Client: The target is a bacterial acyltransferase, or possibly one domain of it: MRFFILLLYYGFLRFLPATDNAYWIFSLFRKTRSWVGHFLFDQCGKQINIEHGANFGTGRGISIGDRSGIGIRAKIRGPLHIGSDVMMGPDVIILTSTHEISRTDIPMREQGGGTGKEDRTVVIGDDVWIGTRVIILPGVKIGSGAVIAAGAVVSRNVPDFAIVGGVPARVIKMRK

The starting minibinder is: GEEEYLAERRRDVRNDGYSEDAVNLFVDHLRTDLAIRRTKSLKKKLALVKKFYEKFKHNEYVGDAVFVLMMTVAAN

A model of the two together, with the target as the first chain:
Amino acid sequence: MRFFILLLYYGFLRFLPATDNAYWIFSLFRKTRSWVGHFLFDQCGKQINIEHGANFGTGRGISIGDRSGIGIRAKIRGPLHIGSDVMMGPDVIILTSTHEISRTDIPMREQGGGTGKEDRTVVIGDDVWIGTRVIILPGVKIGSGAVIAAGAVVSRNVPDFAIVGGVPARVIKMRK
Amino acid sequence: GEEEYLAERRRDVRNDGYSEDAVNLFVDHLRTDLAIRRTKSLKKKLALVKKFYEKFKHNEYVGDAVFVLMMTVAAN
């Protein structure tokens, strides 16, 4: 079953038109695409939205809460937790893998993957708004109620209700 | 590009523990799907599906892959 759903998603469903169109037929495409999350993700909430072109590998290691969306052309991988009511703009990249770089006497490609000394899991809380072209680095924890401005590169944890932006992202202000 | 996309898909499925036979089918299924989308002739689309079937006819997933390829043929 799982392998068939992977064939179906990457071979067909991910190419169905984007859901930002008002025509009812495109809402059906979104619903069809989105229900594959129940088969592929480790945990999948109700009424999630998987937008056109989303790339989540095999889905293992991903959990997503109710009414959250994976944005158009998102590139995400587990280990990743997404809470409920998360809005994600187009072209978001969430990185959860790294490469060993501690030795300088051999090429980095020969050092293998990360050492496992630090948790690579990205955690996104509830009611988070992630802007277009945001990049989130491994191990980052984003607090509930946060807003991540478009184009930000998030290399550090984001407090609850913070508005962050820039490269690297910094707190611009707090919501009230 | 297409080759970078396919290489990433290969890594994803391989890292999920699937056999090399399954990984090869998965990648070639996606390559064939993209070729079908670029082809206007129904006869040529069906030839692409037939070529894929003959390559993988002893693979346990060939039926599932051909089903999805035929969906792409019908929609394009």
């Amino acid at each position: 079953m799982r392998f068939f759903i992977l064939l179906l998603y990457y071979g067909f469903l991910r190419f169905l038109p984007a859901t930002d169109n008002a025509y009812w037929i495109f809402s059906l495409f979104r619903k069809t695409r989105s229900w594959v999350g129940h088969f592929l993700f480790d945990q999948c909430g109700k009424q999630i939205n998987i937008e056109h072109g989303a790339n989540f590998g095999t889905g293992r290691g991903i959990s997503i809460g109710d009414r959250s969306g994976i944005g158009i052309r998102a590139k995400i991988r587990g280990p990743l937790h997404i809470g409920s009511d998360v809005m994600m703009g187009p072209d978001v990249i969430i990185l959860t893998s790294t490469h060993e770089i501690s030795r300088t006497d051999i090429p980095m490609r020969e050092q293998g993957g990360g050492t496992g000394k630090e948790d690579r899991t990205v955690v996104i809380g509830d009611d988070v708004w992630i802007g277009t072209r945001v990049i989130i680095l491994p191990g980052v924890k984003i607090g509930s109620g946060a807003v991540i401005a478009a184009g930000a590169v998030v290399s550090r944890n984001v407090p609850d209700f913070a508005i962050v932006g820039g490269v690297p992202a910094r707190v611009i202000k707090m919501r009230k | 590009g297409e080759e970078e996309y396919l290489a990433e898909r290969r890594r994803d499925v391989r890292n999920d523990g699937y056999s090399e036979d399954a990984v090869n089918l998965f990648v070639d299924h996606l390559r064939t799907d993209l070729a079908i989308r670029r082809t206007k002739s129904l006869k040529k689309k069906l030839a692409l599906v037939k070529k894929f079937y003959e390559k993988f006819k002893h693979n346990e997933y060939v039926g599932d892959a051909v089903f999805v390829l035929m969906m792409t043929v019908a929609a394009n």

Consultant: All structures and effects on binding described here are computed predictions, not laboratory measurements.

Client: The first step is p.Met71Tyr, in the binder's fourth helix. What happens?

Consultant: It is expected to hurt. Met71 rests against the target's Leu8 and Phe12, and with tyrosine the binder can no longer be placed with confidence. A rigid ring with a polar tip may not fit where flexible methionine does, but the uncertain structure leaves that a guess.

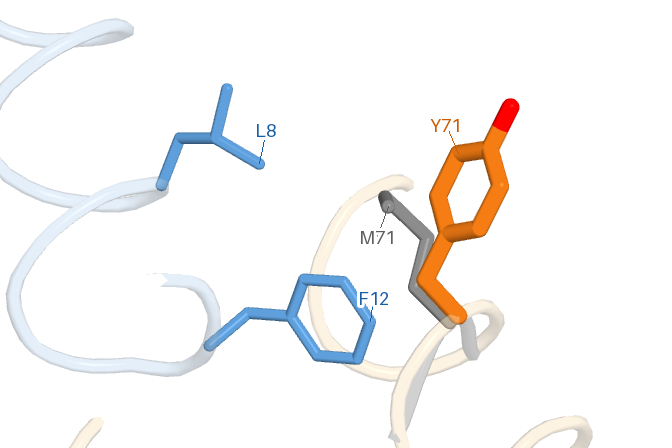
The edit p.Met71Tyr beside target Leu8 and Phe12, with the old side chain in gray, the new one in orange and target residues in blue. Each close-up shows one of several predicted models, with close polar atoms joined by dashes; the text counts only contacts that most of the models share.

Client: What about p.Leu25Tyr, in the second helix?

Consultant: The binder is predicted to bind far more weakly. Leu25 is one of the residues gathered around the target's Phe3. The variant has no reliable bound arrangement, so I can only infer that the longer tyrosine crowds this hydrophobic cluster.

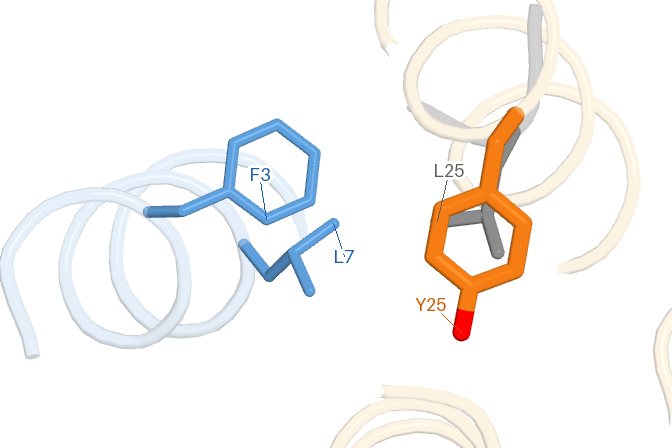
The edit p.Leu25Tyr with target Phe3 and Leu7.

Client: And p.Tyr18Val, in the loop between the first two helices?

Consultant: The modelled interaction stays about the same, so the edit is not kept. Valine touches the target's Phe3 just as tyrosine does. That contact apparently can be made without an aromatic ring or a hydroxyl.

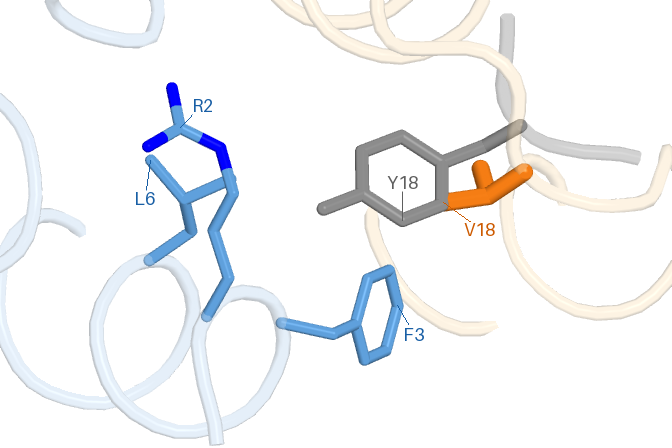
The edit p.Tyr18Val with target Arg2, Phe3 and Leu6.

Client: How does p.Asp12Glu, in the first helix, fare?

Consultant: It is expected to give a weaker binder. Asp12 lies against the target's Gly57 and forms a salt bridge with its Arg77, while the glutamate version has no dependable placement. Both residues are acidic, so charge alone seems insufficient. The extra methylene may push the carboxylate out of position.

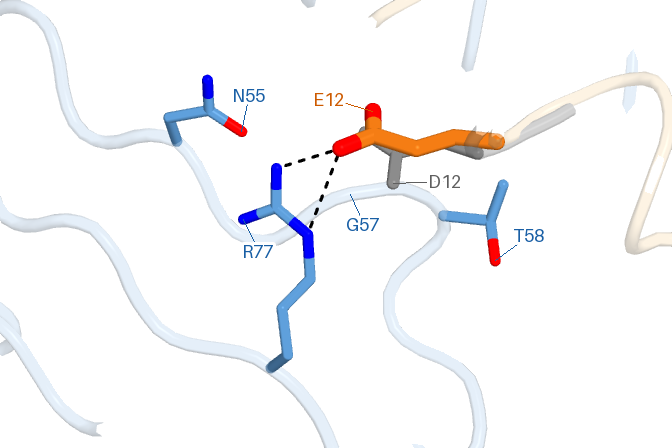
The edit p.Asp12Glu with target Asn55, Gly57, Thr58 and Arg77.

Client: Next is p.Thr72Gln, in the fourth helix.

Consultant: The modelled interaction gets weaker. Thr72 only grazes the target's Gly11 and Phe12, yet with glutamine the complex becomes uncertain. The contacts do not explain this, though a longer polar side chain might sit poorly beside a hydrophobic surface.

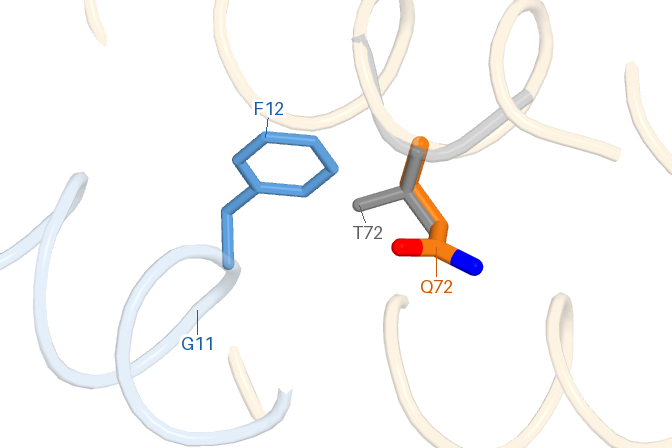
The edit p.Thr72Gln with target Gly11 and Phe12.

Client: What does p.Asp12Ser do?

Consultant: It is expected to hurt badly, and no trustworthy binding arrangement emerges. Serine is neutral and cannot replace the salt bridge to the target's Arg77. Taken with glutamate, this suggests that the position needs both aspartate's charge and its short reach, with charge mattering more.

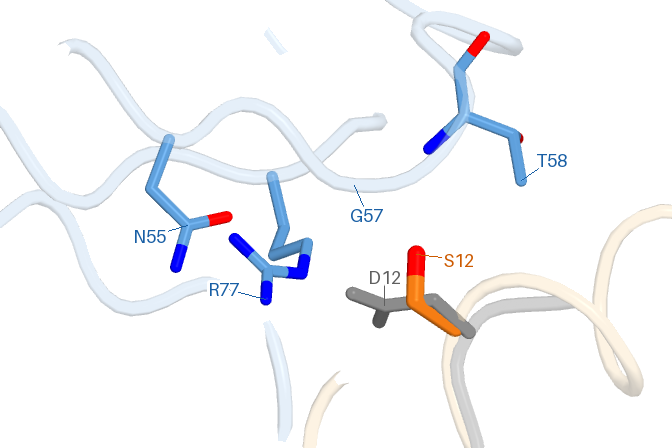
The edit p.Asp12Ser, laid onto the earlier design's pose, with target Asn55, Gly57, Thr58 and Arg77.

Client: And p.Phe67Val, in the fourth helix?

Consultant: Predicted binding is essentially unchanged. Phe67 leans on the target's Phe4, whereas the smaller valine makes no consistent contact with the target. That pairing of rings therefore seems to contribute little. The starting sequence remains the best design so far.

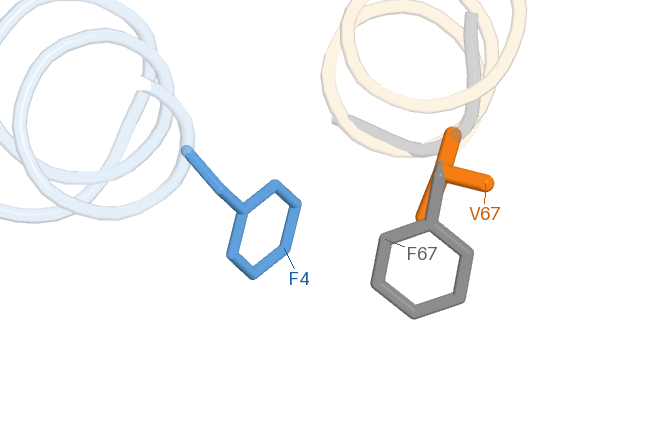
The edit p.Phe67Val with target Phe4.

Client: What about its neighbor, with p.Val68Trp?

Consultant: That variant is expected to be a much weaker binder. Val68 nestles against the target's Leu7, Leu8 and Gly11. Because glycine has no side chain, a partner helix can approach closely, and tryptophan probably holds the two apart. Its actual placement is too uncertain to confirm this.

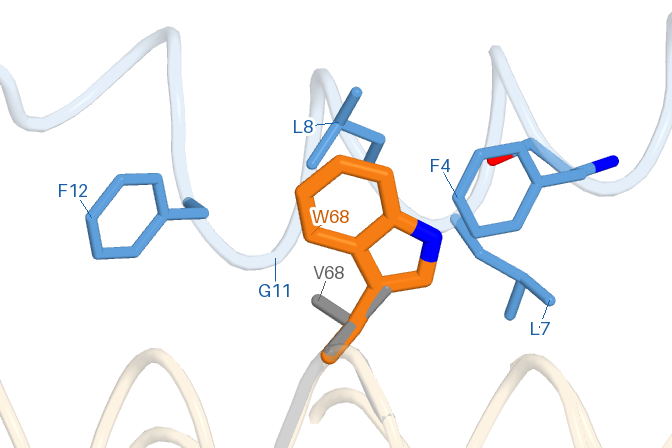
The edit p.Val68Trp, laid onto the earlier design's pose, with target Phe4, Leu7, Leu8, Gly11 and Phe12.

Client: How about p.Tyr5Phe, in the first helix?

Consultant: It is expected to help, and it is carried forward. Tyr5 only brushes the target's Tyr10 and Arg14, while phenylalanine settles against both. Removing the hydroxyl may let the ring lie closer to the target's tyrosine and the hydrocarbon stretch of its arginine, with no polar group to pull away from water.

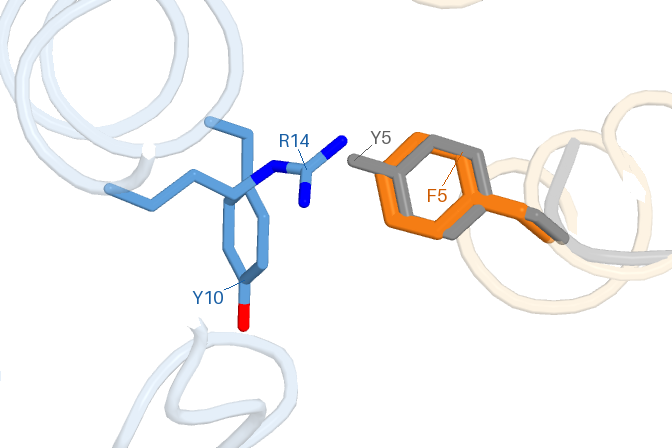
The edit p.Tyr5Phe with target Tyr10 and Arg14.

Client: With Phe5 in place, what does p.Asp33Pro do in the second helix?

Consultant: It is predicted to bind more weakly than the best design so far. Asp33 sits against the target's Gly11, which proline hardly reaches. The binder's Arg37 also loses its hydrogen bond to the Gly11 backbone, and Leu25 loses touch with target Phe3, although Val68 gains contact with target Phe4. Proline cannot donate a backbone hydrogen bond, so a distorted helix could explain these scattered changes.

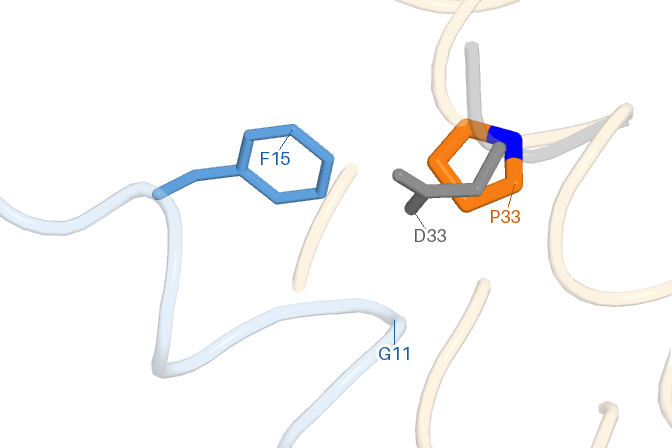
The edit p.Asp33Pro with target Gly11 and Phe15.

Client: And p.Ala75Phe, near the end of the fourth helix?

Consultant: The modelled interaction gets stronger, so Phe75 joins Phe5 in the best design so far. The partner is the target's Phe12 both before and after. A ring presumably covers more of that hydrophobic side chain than alanine's methyl can, and the helix end may have room for the bulk.

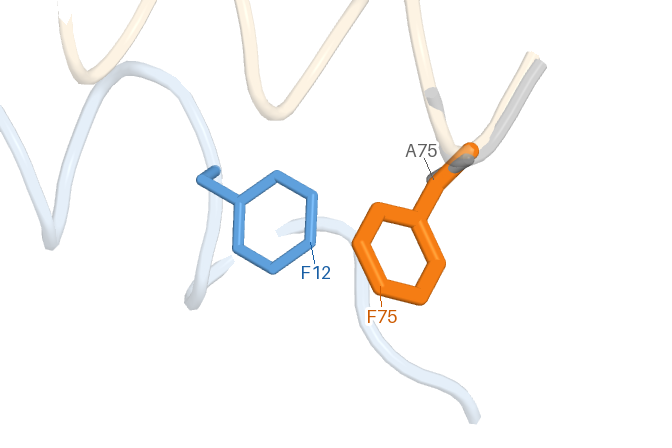
The edit p.Ala75Phe with target Phe12.

Client: Back in the loop, how does p.Tyr18Leu fare?

Consultant: It is expected to hurt, and Tyr18 stays. Leucine still meets the target's Phe3, but the binder's Ala65 loses contact with target Leu7. Since valine is tolerated, albeit in an earlier design, losing the ring is an unlikely explanation. Leucine's shape may shift the helices slightly, but the contacts do not settle it.

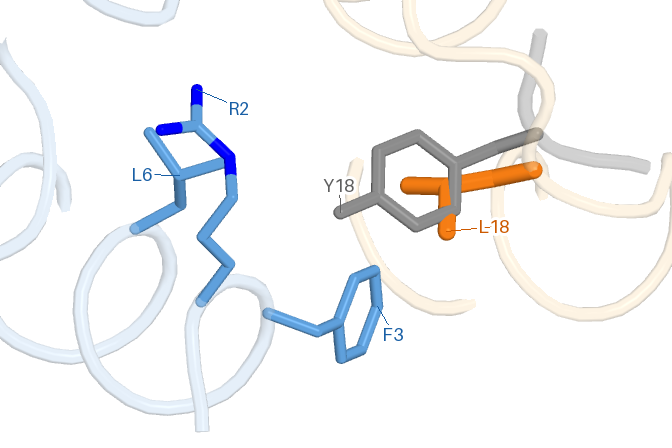
The edit p.Tyr18Leu with target Arg2, Phe3 and Leu6.

Client: What happens with p.Arg9Lys, in the first helix?

Consultant: The binder is predicted to bind more tightly, and Lys9 is kept. Like arginine, lysine rests on the target's Tyr10, hydrogen bonds to its Asn55 and sits near the similarly charged Arg77. What changes is that the binder's Glu8 gains a hydrogen bond to Asn55. The slimmer lysine may leave its neighbor room to reach that partner.

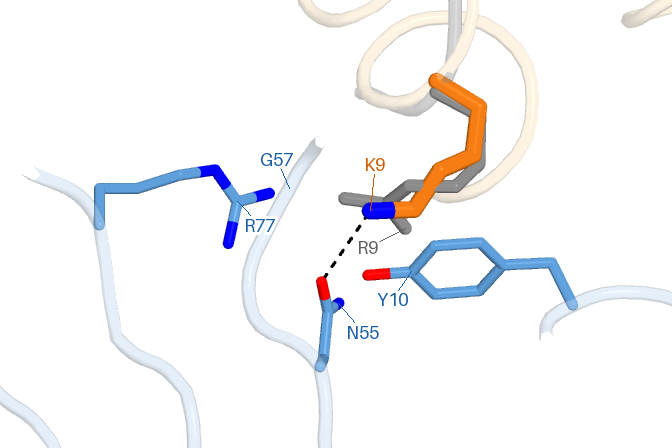
The edit p.Arg9Lys with target Tyr10, Asn55, Gly57 and Arg77.

Client: And p.Asp33Asn?

Consultant: It is expected to make little difference, so Asp33 stays. Asparagine keeps the contact with the target's Gly11 and adds a hydrogen bond to its backbone. That bond may only repay the cost of giving up bonds to water. Alongside proline, this suggests that an intact helix matters more here than charge.

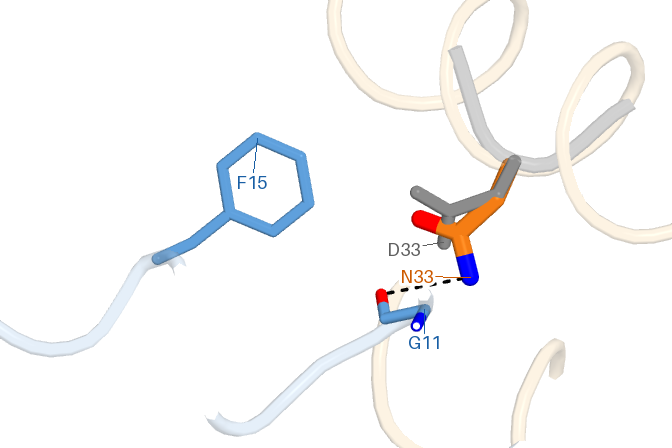
The edit p.Asp33Asn with target Gly11 and Phe15.

Client: What about p.Met71Leu?

Consultant: The modelled interaction is about level with the best design so far, and Met71 is retained. Leucine keeps the contact with the target's Phe12 but not with its Leu8, and the binder's Leu34 no longer touches target Phe15. Given the tyrosine result, this position seems to accept a medium aliphatic side chain more readily than a polar ring.

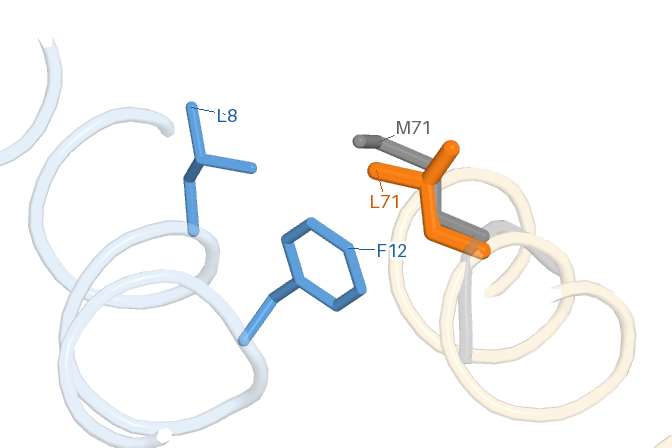
The edit p.Met71Leu with target Leu8 and Phe12.

Client: Which design is best overall?

Consultant: The one carrying p.Tyr5Phe, p.Arg9Lys and p.Ala75Phe. It is expected to be a far stronger binder than the start, and its interface is predicted with confidence. Its sequence is: GEEEFLAEKRRDVRNDGYSEDAVNLFVDHLRTDLAIRRTKSLKKKLALVKKFYEKFKHNEYVGDAVFVLMMTVAFN

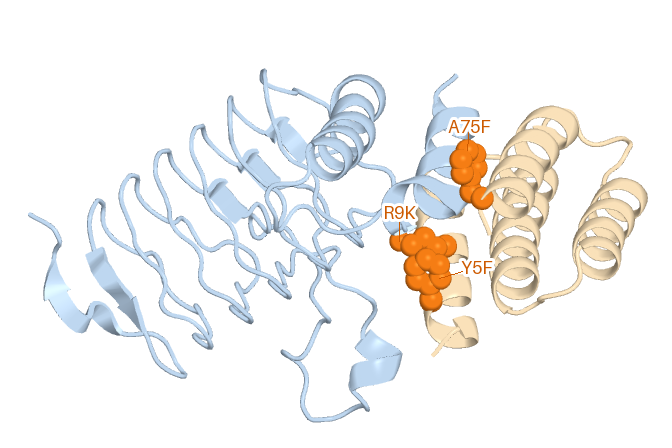
The whole final complex, with the target in pale blue, the binder in pale orange and side chains that differ from the start as orange spheres.

Client: What does this target want from a binder?

Consultant: The predictions favor a close hydrophobic fit along the target's N-terminal helix. The binder's Tyr18, Ala22, Leu25, Phe26 and Tyr61 surround target Phe3, and Phe26 also reaches target Leu6, Leu7 and Tyr10. Aliphatic side chains suit binder positions 25, 68 and 71, with a small one at 68. Phenylalanine is favored toward the edges, at 75 against target Phe12 and at 5, which in the final complex rests on target Arg14.

They also favor acidic residues facing the target's arginines. The binder's Glu8 and Asp12 pair with Arg77, and Asp16, which no step varies, pairs with Arg2 and Arg60. Position 12 prefers aspartate, and position 9 prefers lysine to arginine. There is latitude for valine at 18 or 67, asparagine at 33 and leucine at 71.

The predictions argue against large rings at binder positions 25, 68 and 71, a longer or uncharged residue at 12, proline at 33, leucine at 18 and glutamine at 72.